# Substitutions in a nanobody against an ABM domain-containing protein

Target, an ABM domain-containing protein: MIKVVAKHFMKVDRIHEFLERANELIEASLKEEGCISYGLYKDLNDSEVVTMIEEWKDMAALDNHKASEHFKRIVPSLNEFYEREGEINVYREI

Starting nanobody, numbered sequentially along the chain: QVQLVESGGGLVQAGGSLRLSCAASESISSIYVMGWFRQAPGPEREFVATIFIIDGSTYYRNSVKGRFTISRDNAKNTVYLQMNNMKPEDTAVYYCAALRPSRSRKSGPSSYWGQGTQVTVSS

This is the structural model for those sequences.
């Protein structure tokens, strides 16, 4: 099992619009064969931070996700909503 | 399907106040975030304010901070926009919006919009 934690620092006046477009990505990603979970989380201690937390069967499933039509279309379009560069960390279950 | 009905729009003089209401057809506890957008004649719809239902945190367009307040009443399934010290540039059709989170493989509409309510600020 592969876990992805993608922390994003939001333009706070764009959060609602970001959530709308991100929901489309979430819906499409949850339909992928190797997707275990895919969801967006609000940081309860930092109002500017939202985090995507994903679980994939294996690296092949994650690679297929990155090659998908919805990823290639939507993920670049989300960059306009970020105040600054975030963090993406990928973990393997041990 | 969530239906959103805005009310409380109208004519107000500059410096005056209005309170908009957005009633949801379902419990808003199942809704992630609700907010207000507005559209003046001409260009695109602009963000005004949003509230996260889970924790009550709020976000505002810079030009309305300190003048507008978004709030919720979960028992009435209603979100409000209190607009104080109104200016002619606040004139627009105001739309309520709601987002339901996409947390399952089951598909369904996740974004909902009201029909809009006109707000006009005269000088």
């Amino acid at each position: 099992m592969i876990k992805v934690v993608a922390k994003h620092f939001m333009k706070v006046d764009r959060i609602h619009e970001f959530l709308e477009r991100a929901n489309e990505l979430i819906e499409a990603s949850l339909k992928e064969e190797g997707c275990i979970s895919y969801g967006l989380y609000k940081d309860l201690n930092d109002s500017e931070v939202v985090t995507m937390i994903e679980e994939w069967k294996d690296m092949a499933a994650l690679d297929n996700h990155k090659a998908s039509e919805h990823f290639k279309r939507i993920v670049p379009s989300l960059n306009e909503f970020y105040e600054r560069e975030g963090e993406i960390n990928v973990y393997r279950e041990i | 399907q969530v239906q959103l009905v805005e009310s409380g729009g109208g004519l107000v003089q500059a410096g005056g106040s209005l309170r908009l209401s957005c009633a949801a057809s379902e419990s808003i506890s199942s809704i992630y975030v609700m907010g207000w957008f507005r559209q003046a004649p001409g260009p695109e719809r602009e963000f005004v304010a949003t509230i996260f239902i889970i924790d009550g945190s709020t976000y505002y367009r810079n030009s309305v901070k300190g003048r507008f307040t978004i709030s919720r009443d979960n028992a009435k399934n209603t979100v409000y926009l209190q607009m104080n010290n109104m200016k002619p540039e606040d004139t627009a059709v105001y739309y309520c919006a709601a987002l339901r989170p996409s947390r399952s493989r089951k598909s369904g509409p996740s974004s909902y919009w009201g029909q809009g309510t006109q707000v006009t600020v005269s000088s």

All structures and outcomes here are computed, and none has been checked by experiment.

1. The starting nanobody serves as the template, and the first design substitutes Y59→T in CDR2. The tyrosine lies against target V12, I15, K42 and S47 and hydrogen-bonds to the S47 backbone. The design is predicted to bind worse and is set aside. No reliable binding arrangement emerges, plausibly because threonine is too short to span the patch the ring covers.

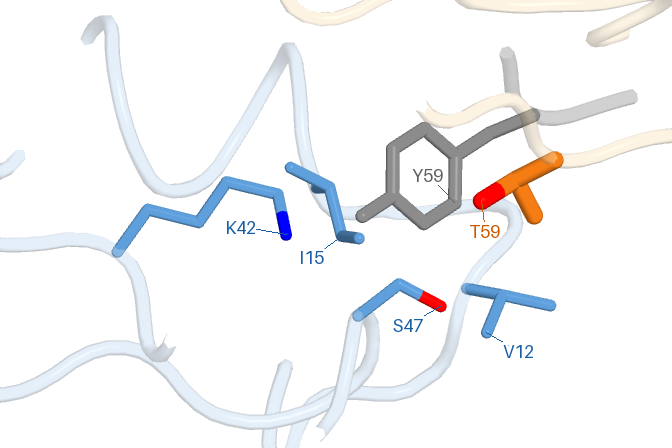
Y59→T near target V12, I15, K42 and S47, with the old side chain gray, the new one orange and target residues blue. Dashes in these pictures mark polar contacts in a single prediction; the text follows the consensus of the predictions, so the two can differ.

2. This design combines S107→G and S111→T in CDR3. S107 has no consistent contact with the target, while S111 hydrogen-bonds to target E20. Predicted affinity decreases, so both serines stay. The modelled complex is too uncertain to read. Glycine may loosen the loop, or threonine's extra methyl may disturb the hydrogen bond, but the two effects cannot be separated.

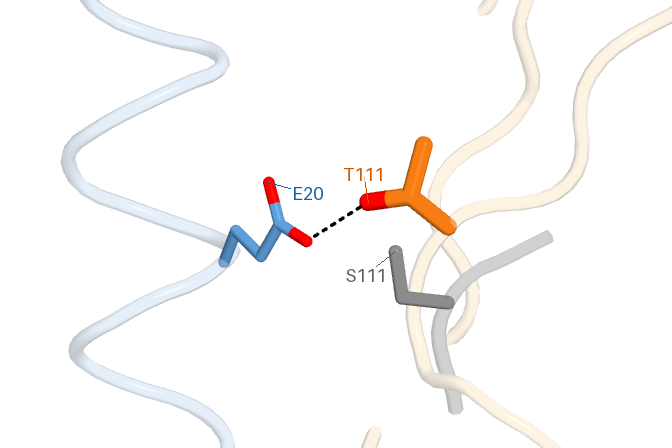
S111→T beside target E20.

3. S110→N changes a CDR3 residue that only grazes target N23. The prediction is essentially unchanged, and the template stays as it is. Asparagine brushes target N23 and E27, and binder R105 gains contact with target L30. The longer polar side chain appears to be tolerated without finding a firm partner.

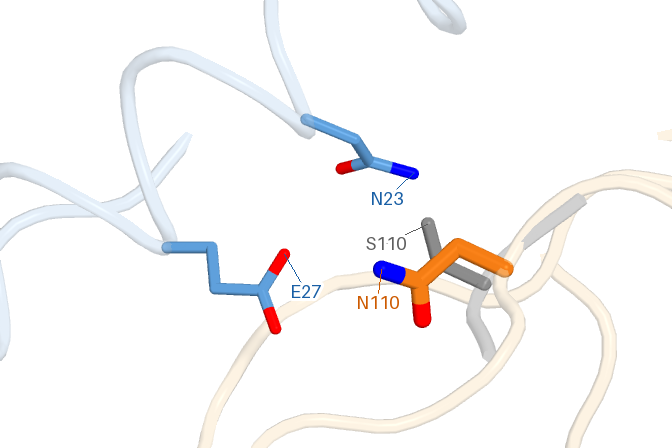
S110→N with target N23 and E27.

4. P101→L replaces a CDR3 proline that makes no lasting contact with the target. This design comes out ahead in the prediction and becomes the template. Leucine rests against target N23 and L40, and N23 gains hydrogen bonds to the binder's S102 backbone and to S110. The added hydrophobic surface probably helps, and removing proline's constraint may let the loop settle along the target helix.

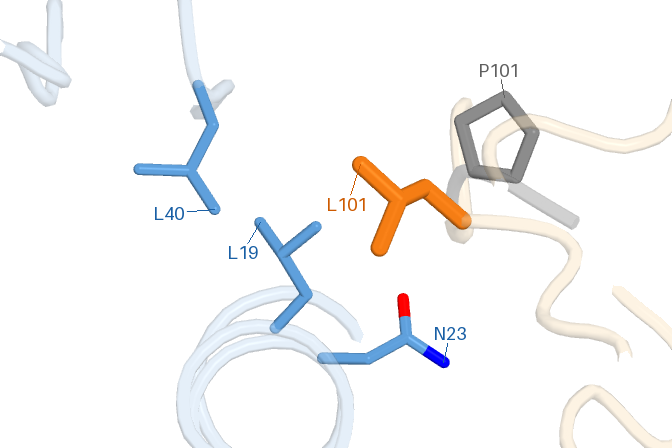
P101→L with target L19, N23 and L40.

5. In CDR1, V33→S alters a valine that sits against target H16 and L19. Predicted affinity falls sharply, and valine is retained. The nanobody has no dependable placement in this model. A small hydroxyl-bearing side chain is likely a poor replacement for a branched hydrocarbon covering the target's leucine.

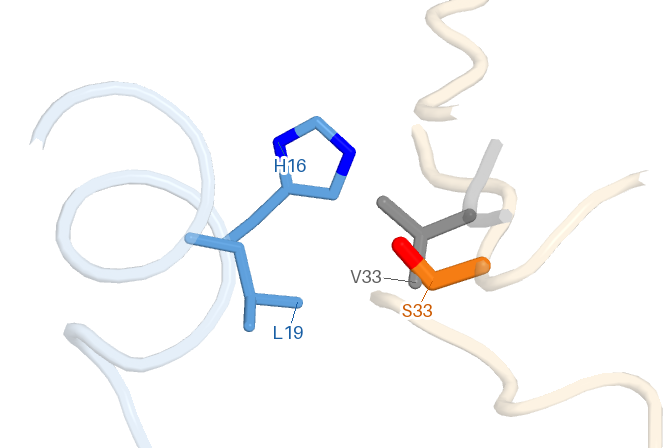
V33→S beside target H16 and L19.

6. G35→E adds a charged side chain at a CDR1 position in faint contact with target H16. The design is predicted to bind worse and is dropped. Glutamate presses against H16 but also approaches the like charge of target E20. Binder Y32 and D55 pick up target L40 and L44, respectively, while binder T50 loses its hydrogen bond to H16 and framework F37 loses target E17. Crowding probably contributes, with repulsion adding to it.

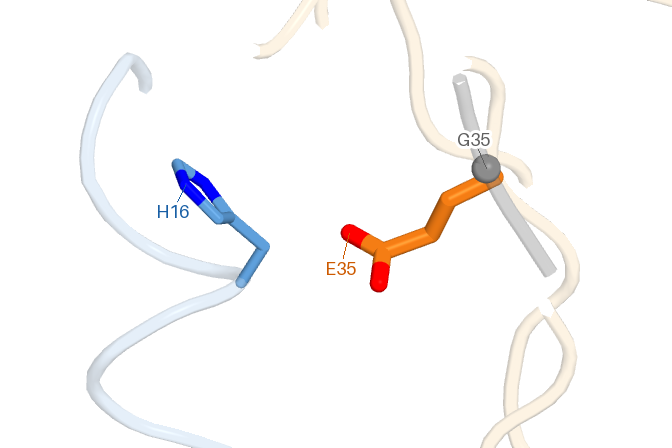
G35→E next to target H16.

7. The next design pairs T50→A in CDR2 with L99→S in CDR3. T50 touches and hydrogen-bonds to target H16, and L99 lies against target L19 and E20. It comes out far behind in the prediction, leaving the template unchanged. There is no trustworthy complex to inspect. Alanine lacks the hydroxyl and serine lacks leucine's hydrophobic bulk, so either loss, or both, could be responsible.

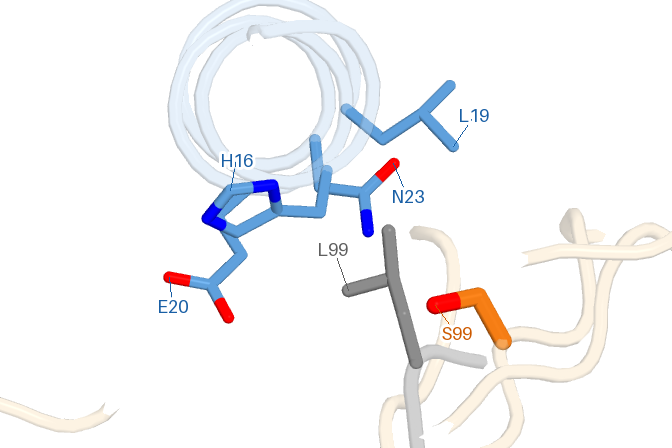
L99→S with target H16, L19, E20 and N23.

8. L99→F exchanges the same leucine, in contact with target L19 and E20, for an aromatic residue. Predicted binding is much weaker, so leucine stays. The ring meets target H16 and E20 but not L19. Although binder D55, S110 and S111 add contacts, T50 again loses H16 and F37 loses E17. Hydrophobicity alone seems insufficient here, as the broad ring probably disturbs the fit around H16.

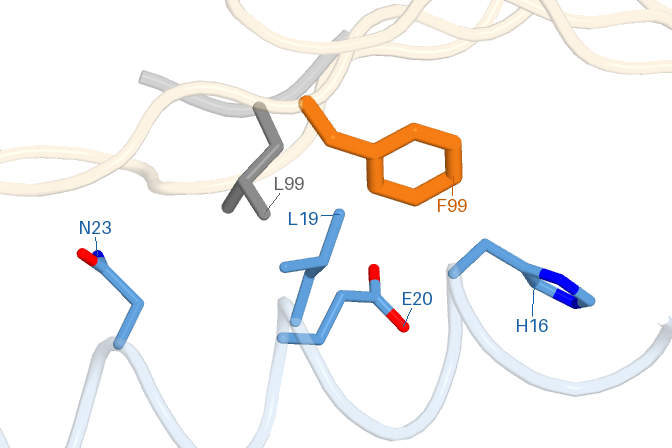
L99→F with target H16, L19, E20 and N23.

9. S102→V and G108→A are made together in CDR3. S102 hydrogen-bonds to target N23 and E27, with a backbone bond to N23 as well, while G108 only skims E27. Predicted affinity increases, and both substitutions enter the template. Valine keeps the backbone bond and nestles against target N23, I26 and E27, whereas alanine remains marginal. The binder's R100 backbone now bonds to N23 and S107 to E27, while L101 and S110 lose their N23 interactions. Hydrophobic contact with I26 is a plausible benefit, though neither substitution can be credited alone.

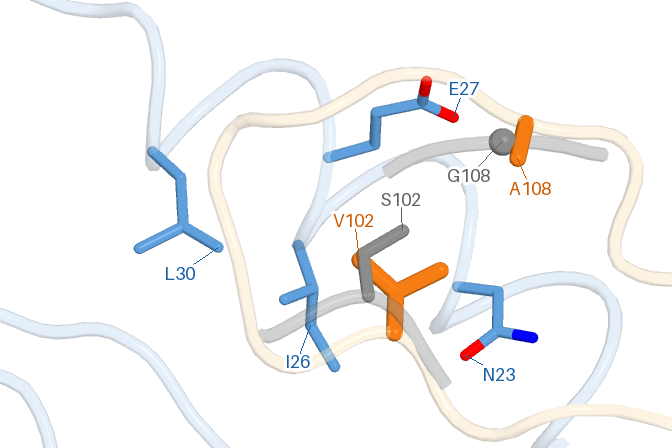
S102→V and G108→A with target N23, I26, E27 and L30.

10. R105→G removes a CDR3 side chain that lies along target L30 and hydrogen-bonds to the backbone of target L30 and C35. The design falls behind the template in the prediction and is discarded. Glycine makes no persistent contact, which suggests that arginine's reach anchors this part of the loop.

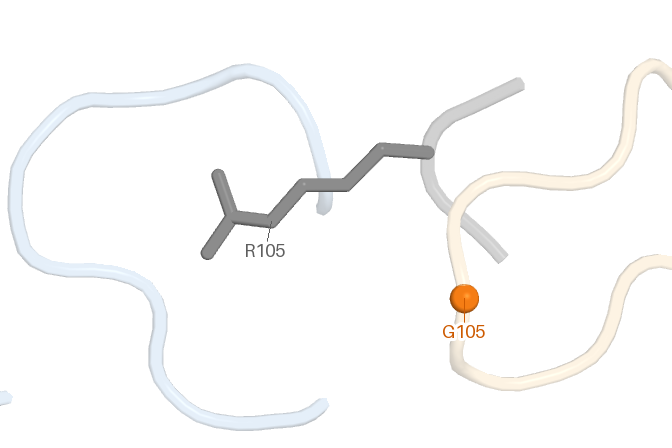
R105→G, with the old binder superimposed on the new pose and no target residue near enough to draw.

11. R105→H puts a shorter polar side chain in place of the arginine that bonds to the backbone of target L30 and C35. It is predicted to bind worse, so R105 remains. Histidine touches target L30 and K31, and binder Y59 regains contact with target K42, but the backbone hydrogen bonds are gone. Together with the glycine result, this suggests that those bonds matter more than simply touching L30.

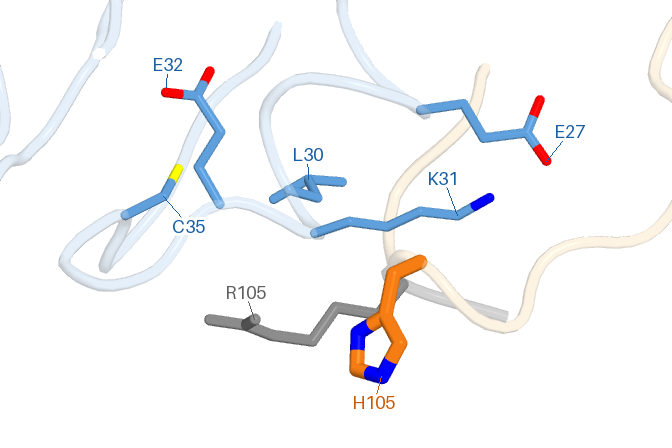
R105→H with target E27, L30, K31, E32 and C35.

12. V102→L lengthens the CDR3 side chain seated against target N23, I26 and E27. Predicted affinity drops steeply, and the template keeps valine. Leucine preserves the backbone bond to N23 and the contacts with I26 and E27, but no longer nestles against N23, and binder S107 loses its bond to E27. Valine's compact, beta-branched shape may suit the site better, although these modest changes do not fully explain so large a drop.

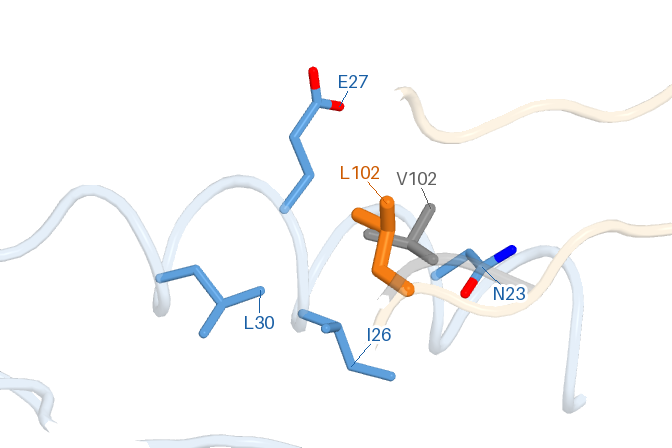
V102→L with target N23, I26, E27 and L30.

13. Y59→D puts a negative charge in place of the CDR2 ring that covers target V12, I15 and S47 and bonds to the S47 backbone. The design is predicted to bind much worse and is not kept. Aspartate touches V12 and forms a salt bridge with target K42, but gives up I15 and S47. Binder P109 gains contacts, while V33 loses target L19, F37 loses E17 and T50 loses its bond to H16. The salt bridge apparently cannot replace tyrosine's broad coverage.

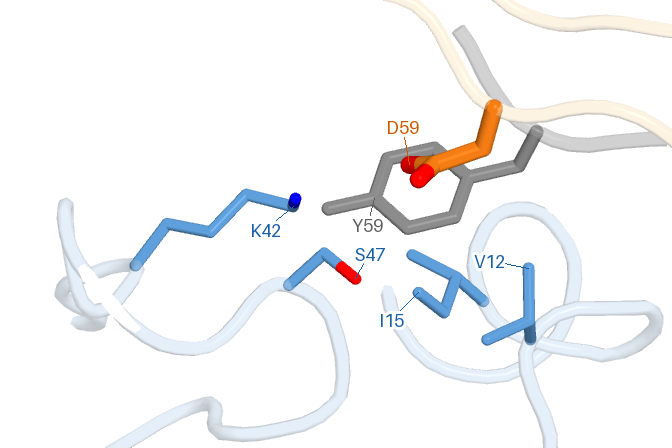
Y59→D with target V12, I15, K42 and S47.

14. S110→G removes the CDR3 side chain that lightly brushes target N23. The prediction puts this design ahead, making it the new template. Glycine itself stays marginal, but neighbouring P109 now lies against target N23 and E27. In exchange, binder L101 loses target L19, V102 loses its side-chain contact with N23, and S107 loses its bond to E27. Since asparagine here made no difference, the gain may come from glycine's backbone freedom, which could let the proline settle onto the helix.

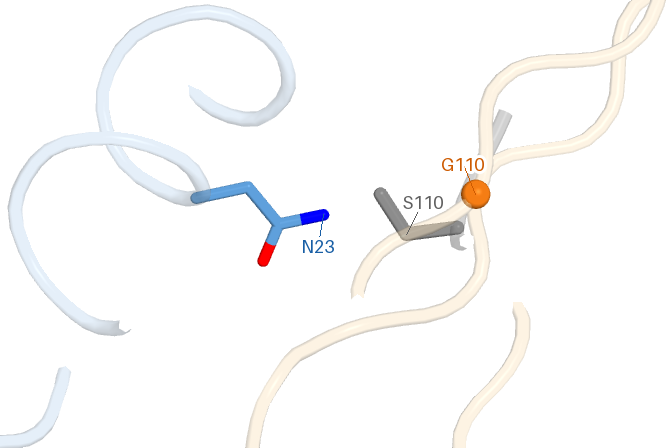
S110→G beside target N23.

15. G35→R places a long, positive side chain at the CDR1 position just touching target H16. Predicted affinity decreases greatly, so glycine stays. Arginine only grazes target H16 and E20, and the nanobody shifts on the target. Binder T50 loses its bond to H16, Y59 its packing against S47, and P109 its contact with N23. With both charges disfavored at binder position 35, lack of room is the likeliest shared cause.

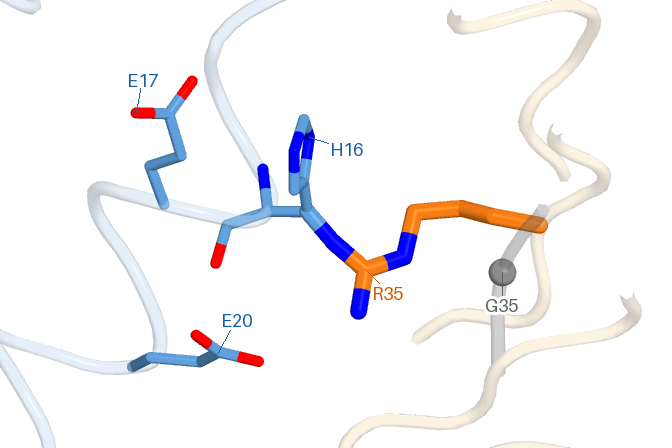
G35→R with target H16, E17 and E20.

16. This design makes L99→R and V102→S in CDR3. L99 contacts target H16, L19 and E20, while V102 contacts target I26 and E27 and bonds to N23 through its backbone. It finishes far behind in the prediction, and neither substitution is kept. No credible binding mode is found. Both changes put polar groups where hydrocarbon met the helix, a likely cost that cannot be divided between them.

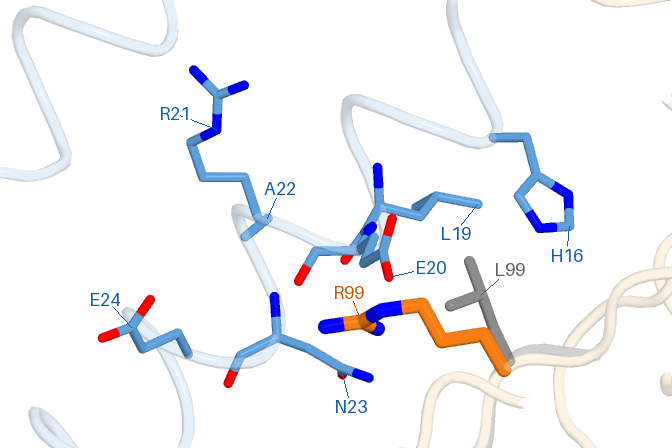
L99→R, with the variant superimposed on the earlier design's pose, near target H16, L19, E20, R21, A22, N23 and E24.

17. Y59→L in CDR2 accompanies L99→N in CDR3. The tyrosine covers target V12, I15 and S47, and the leucine covers target H16, L19 and E20. The pair is predicted to bind worse, and the template stands. L59 retains V12 and S47 but loses I15 and the S47 backbone bond. N99 touches L19 and hydrogen-bonds to H16, including its backbone. Binder V33, F47 and F52 add contacts, but F52 loses L19 and S111 its bond to E20. The new bonds seem not to repay the losses, though the blame cannot be assigned to either substitution.

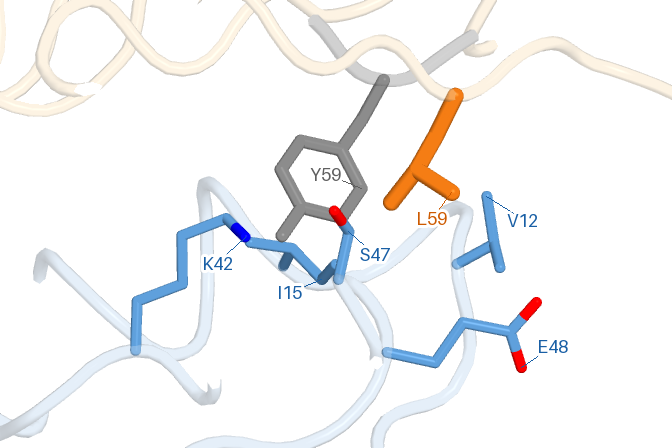
Y59→L with target V12, I15, K42, S47 and E48.

18. S57→A removes a CDR2 hydroxyl that hydrogen-bonds to target K42. Predicted affinity holds about level, and the template keeps serine. Alanine makes only slight contact with the lysine. The hydrogen bond thus appears dispensable, perhaps because binder D55 already pairs with K42.

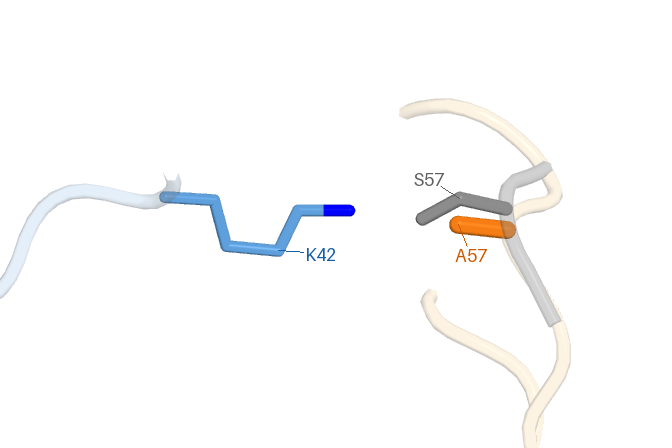
S57→A beside target K42.

19. A108→I enlarges a CDR3 residue that just reaches target E27. The design is predicted to bind about as well as the template and is not adopted. Isoleucine finds no regular partner, though binder V102 regains side-chain contact with target N23. Position 108 probably faces mostly toward solvent, where extra bulk does little.

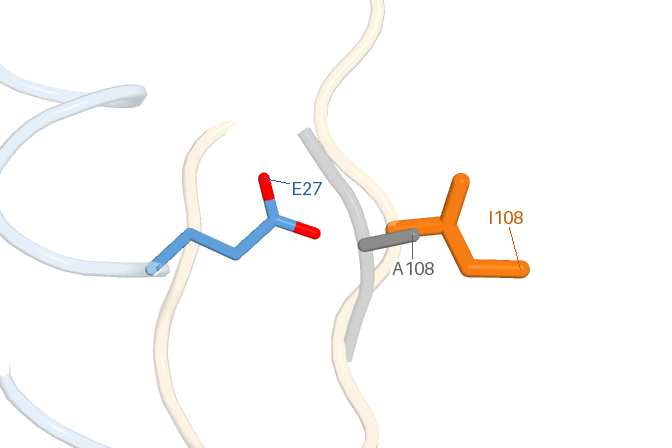
A108→I near target E27.

The best design overall is design 14, which carries P101→L, S102→V, G108→A and S110→G, all in CDR3. It is predicted to bind far better than the starting nanobody, and its interface is modelled with confidence.

Final sequence: QVQLVESGGGLVQAGGSLRLSCAASESISSIYVMGWFRQAPGPEREFVATIFIIDGSTYYRNSVKGRFTISRDNAKNTVYLQMNNMKPEDTAVYYCAALRLVRSRKSAPGSYWGQGTQVTVSS

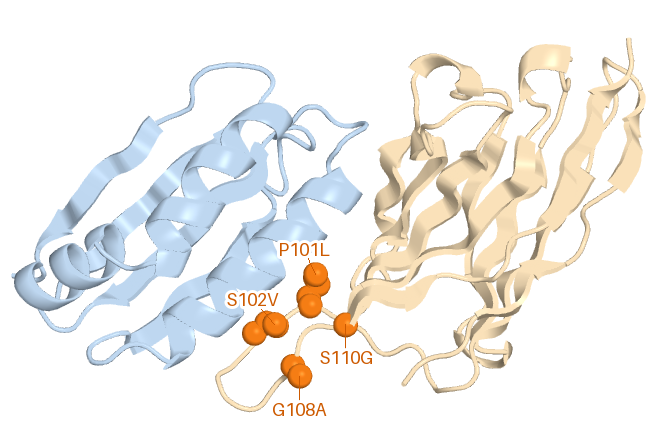
The whole final complex, with the target pale blue, the binder pale orange and side chains that differ from the start as orange spheres.

The predictions favor a binder that follows the target's helical surface from I15 to L30. Around target H16, L19 and E20, they favor moderately sized hydrophobic side chains at binder V33 and L99, and glycine at binder 35. T50 and S111 supply hydrogen bonds to H16 and E20, though neither was changed alone. Framework F37 and F47 and CDR2 F52 add aromatic contacts whose importance is untested. Tyrosine is preferred at binder 59, where it covers target V12, I15 and S47 and bonds to the S47 backbone. Nearby, binder D55 pairs with target K42.

Farther along, the favored CDR3 bonds to target N23 through the backbone of R100 and V102, sets a compact valine against I26 and E27, and reaches the backbone of L30 and C35 with R105. Leucine at binder 101 and glycine at 110 may help mainly by shaping the loop, since neither holds a firm contact in the final model. Binder positions 57 and 108 tolerate the substitutions tried.

The predictions argue against large charged side chains at binder 35, serine at 33, phenylalanine at 99, leucine at 102, and shorter replacements for Y59 or R105. A new salt bridge or hydrogen bond is not enough when it comes at the expense of the surrounding fit.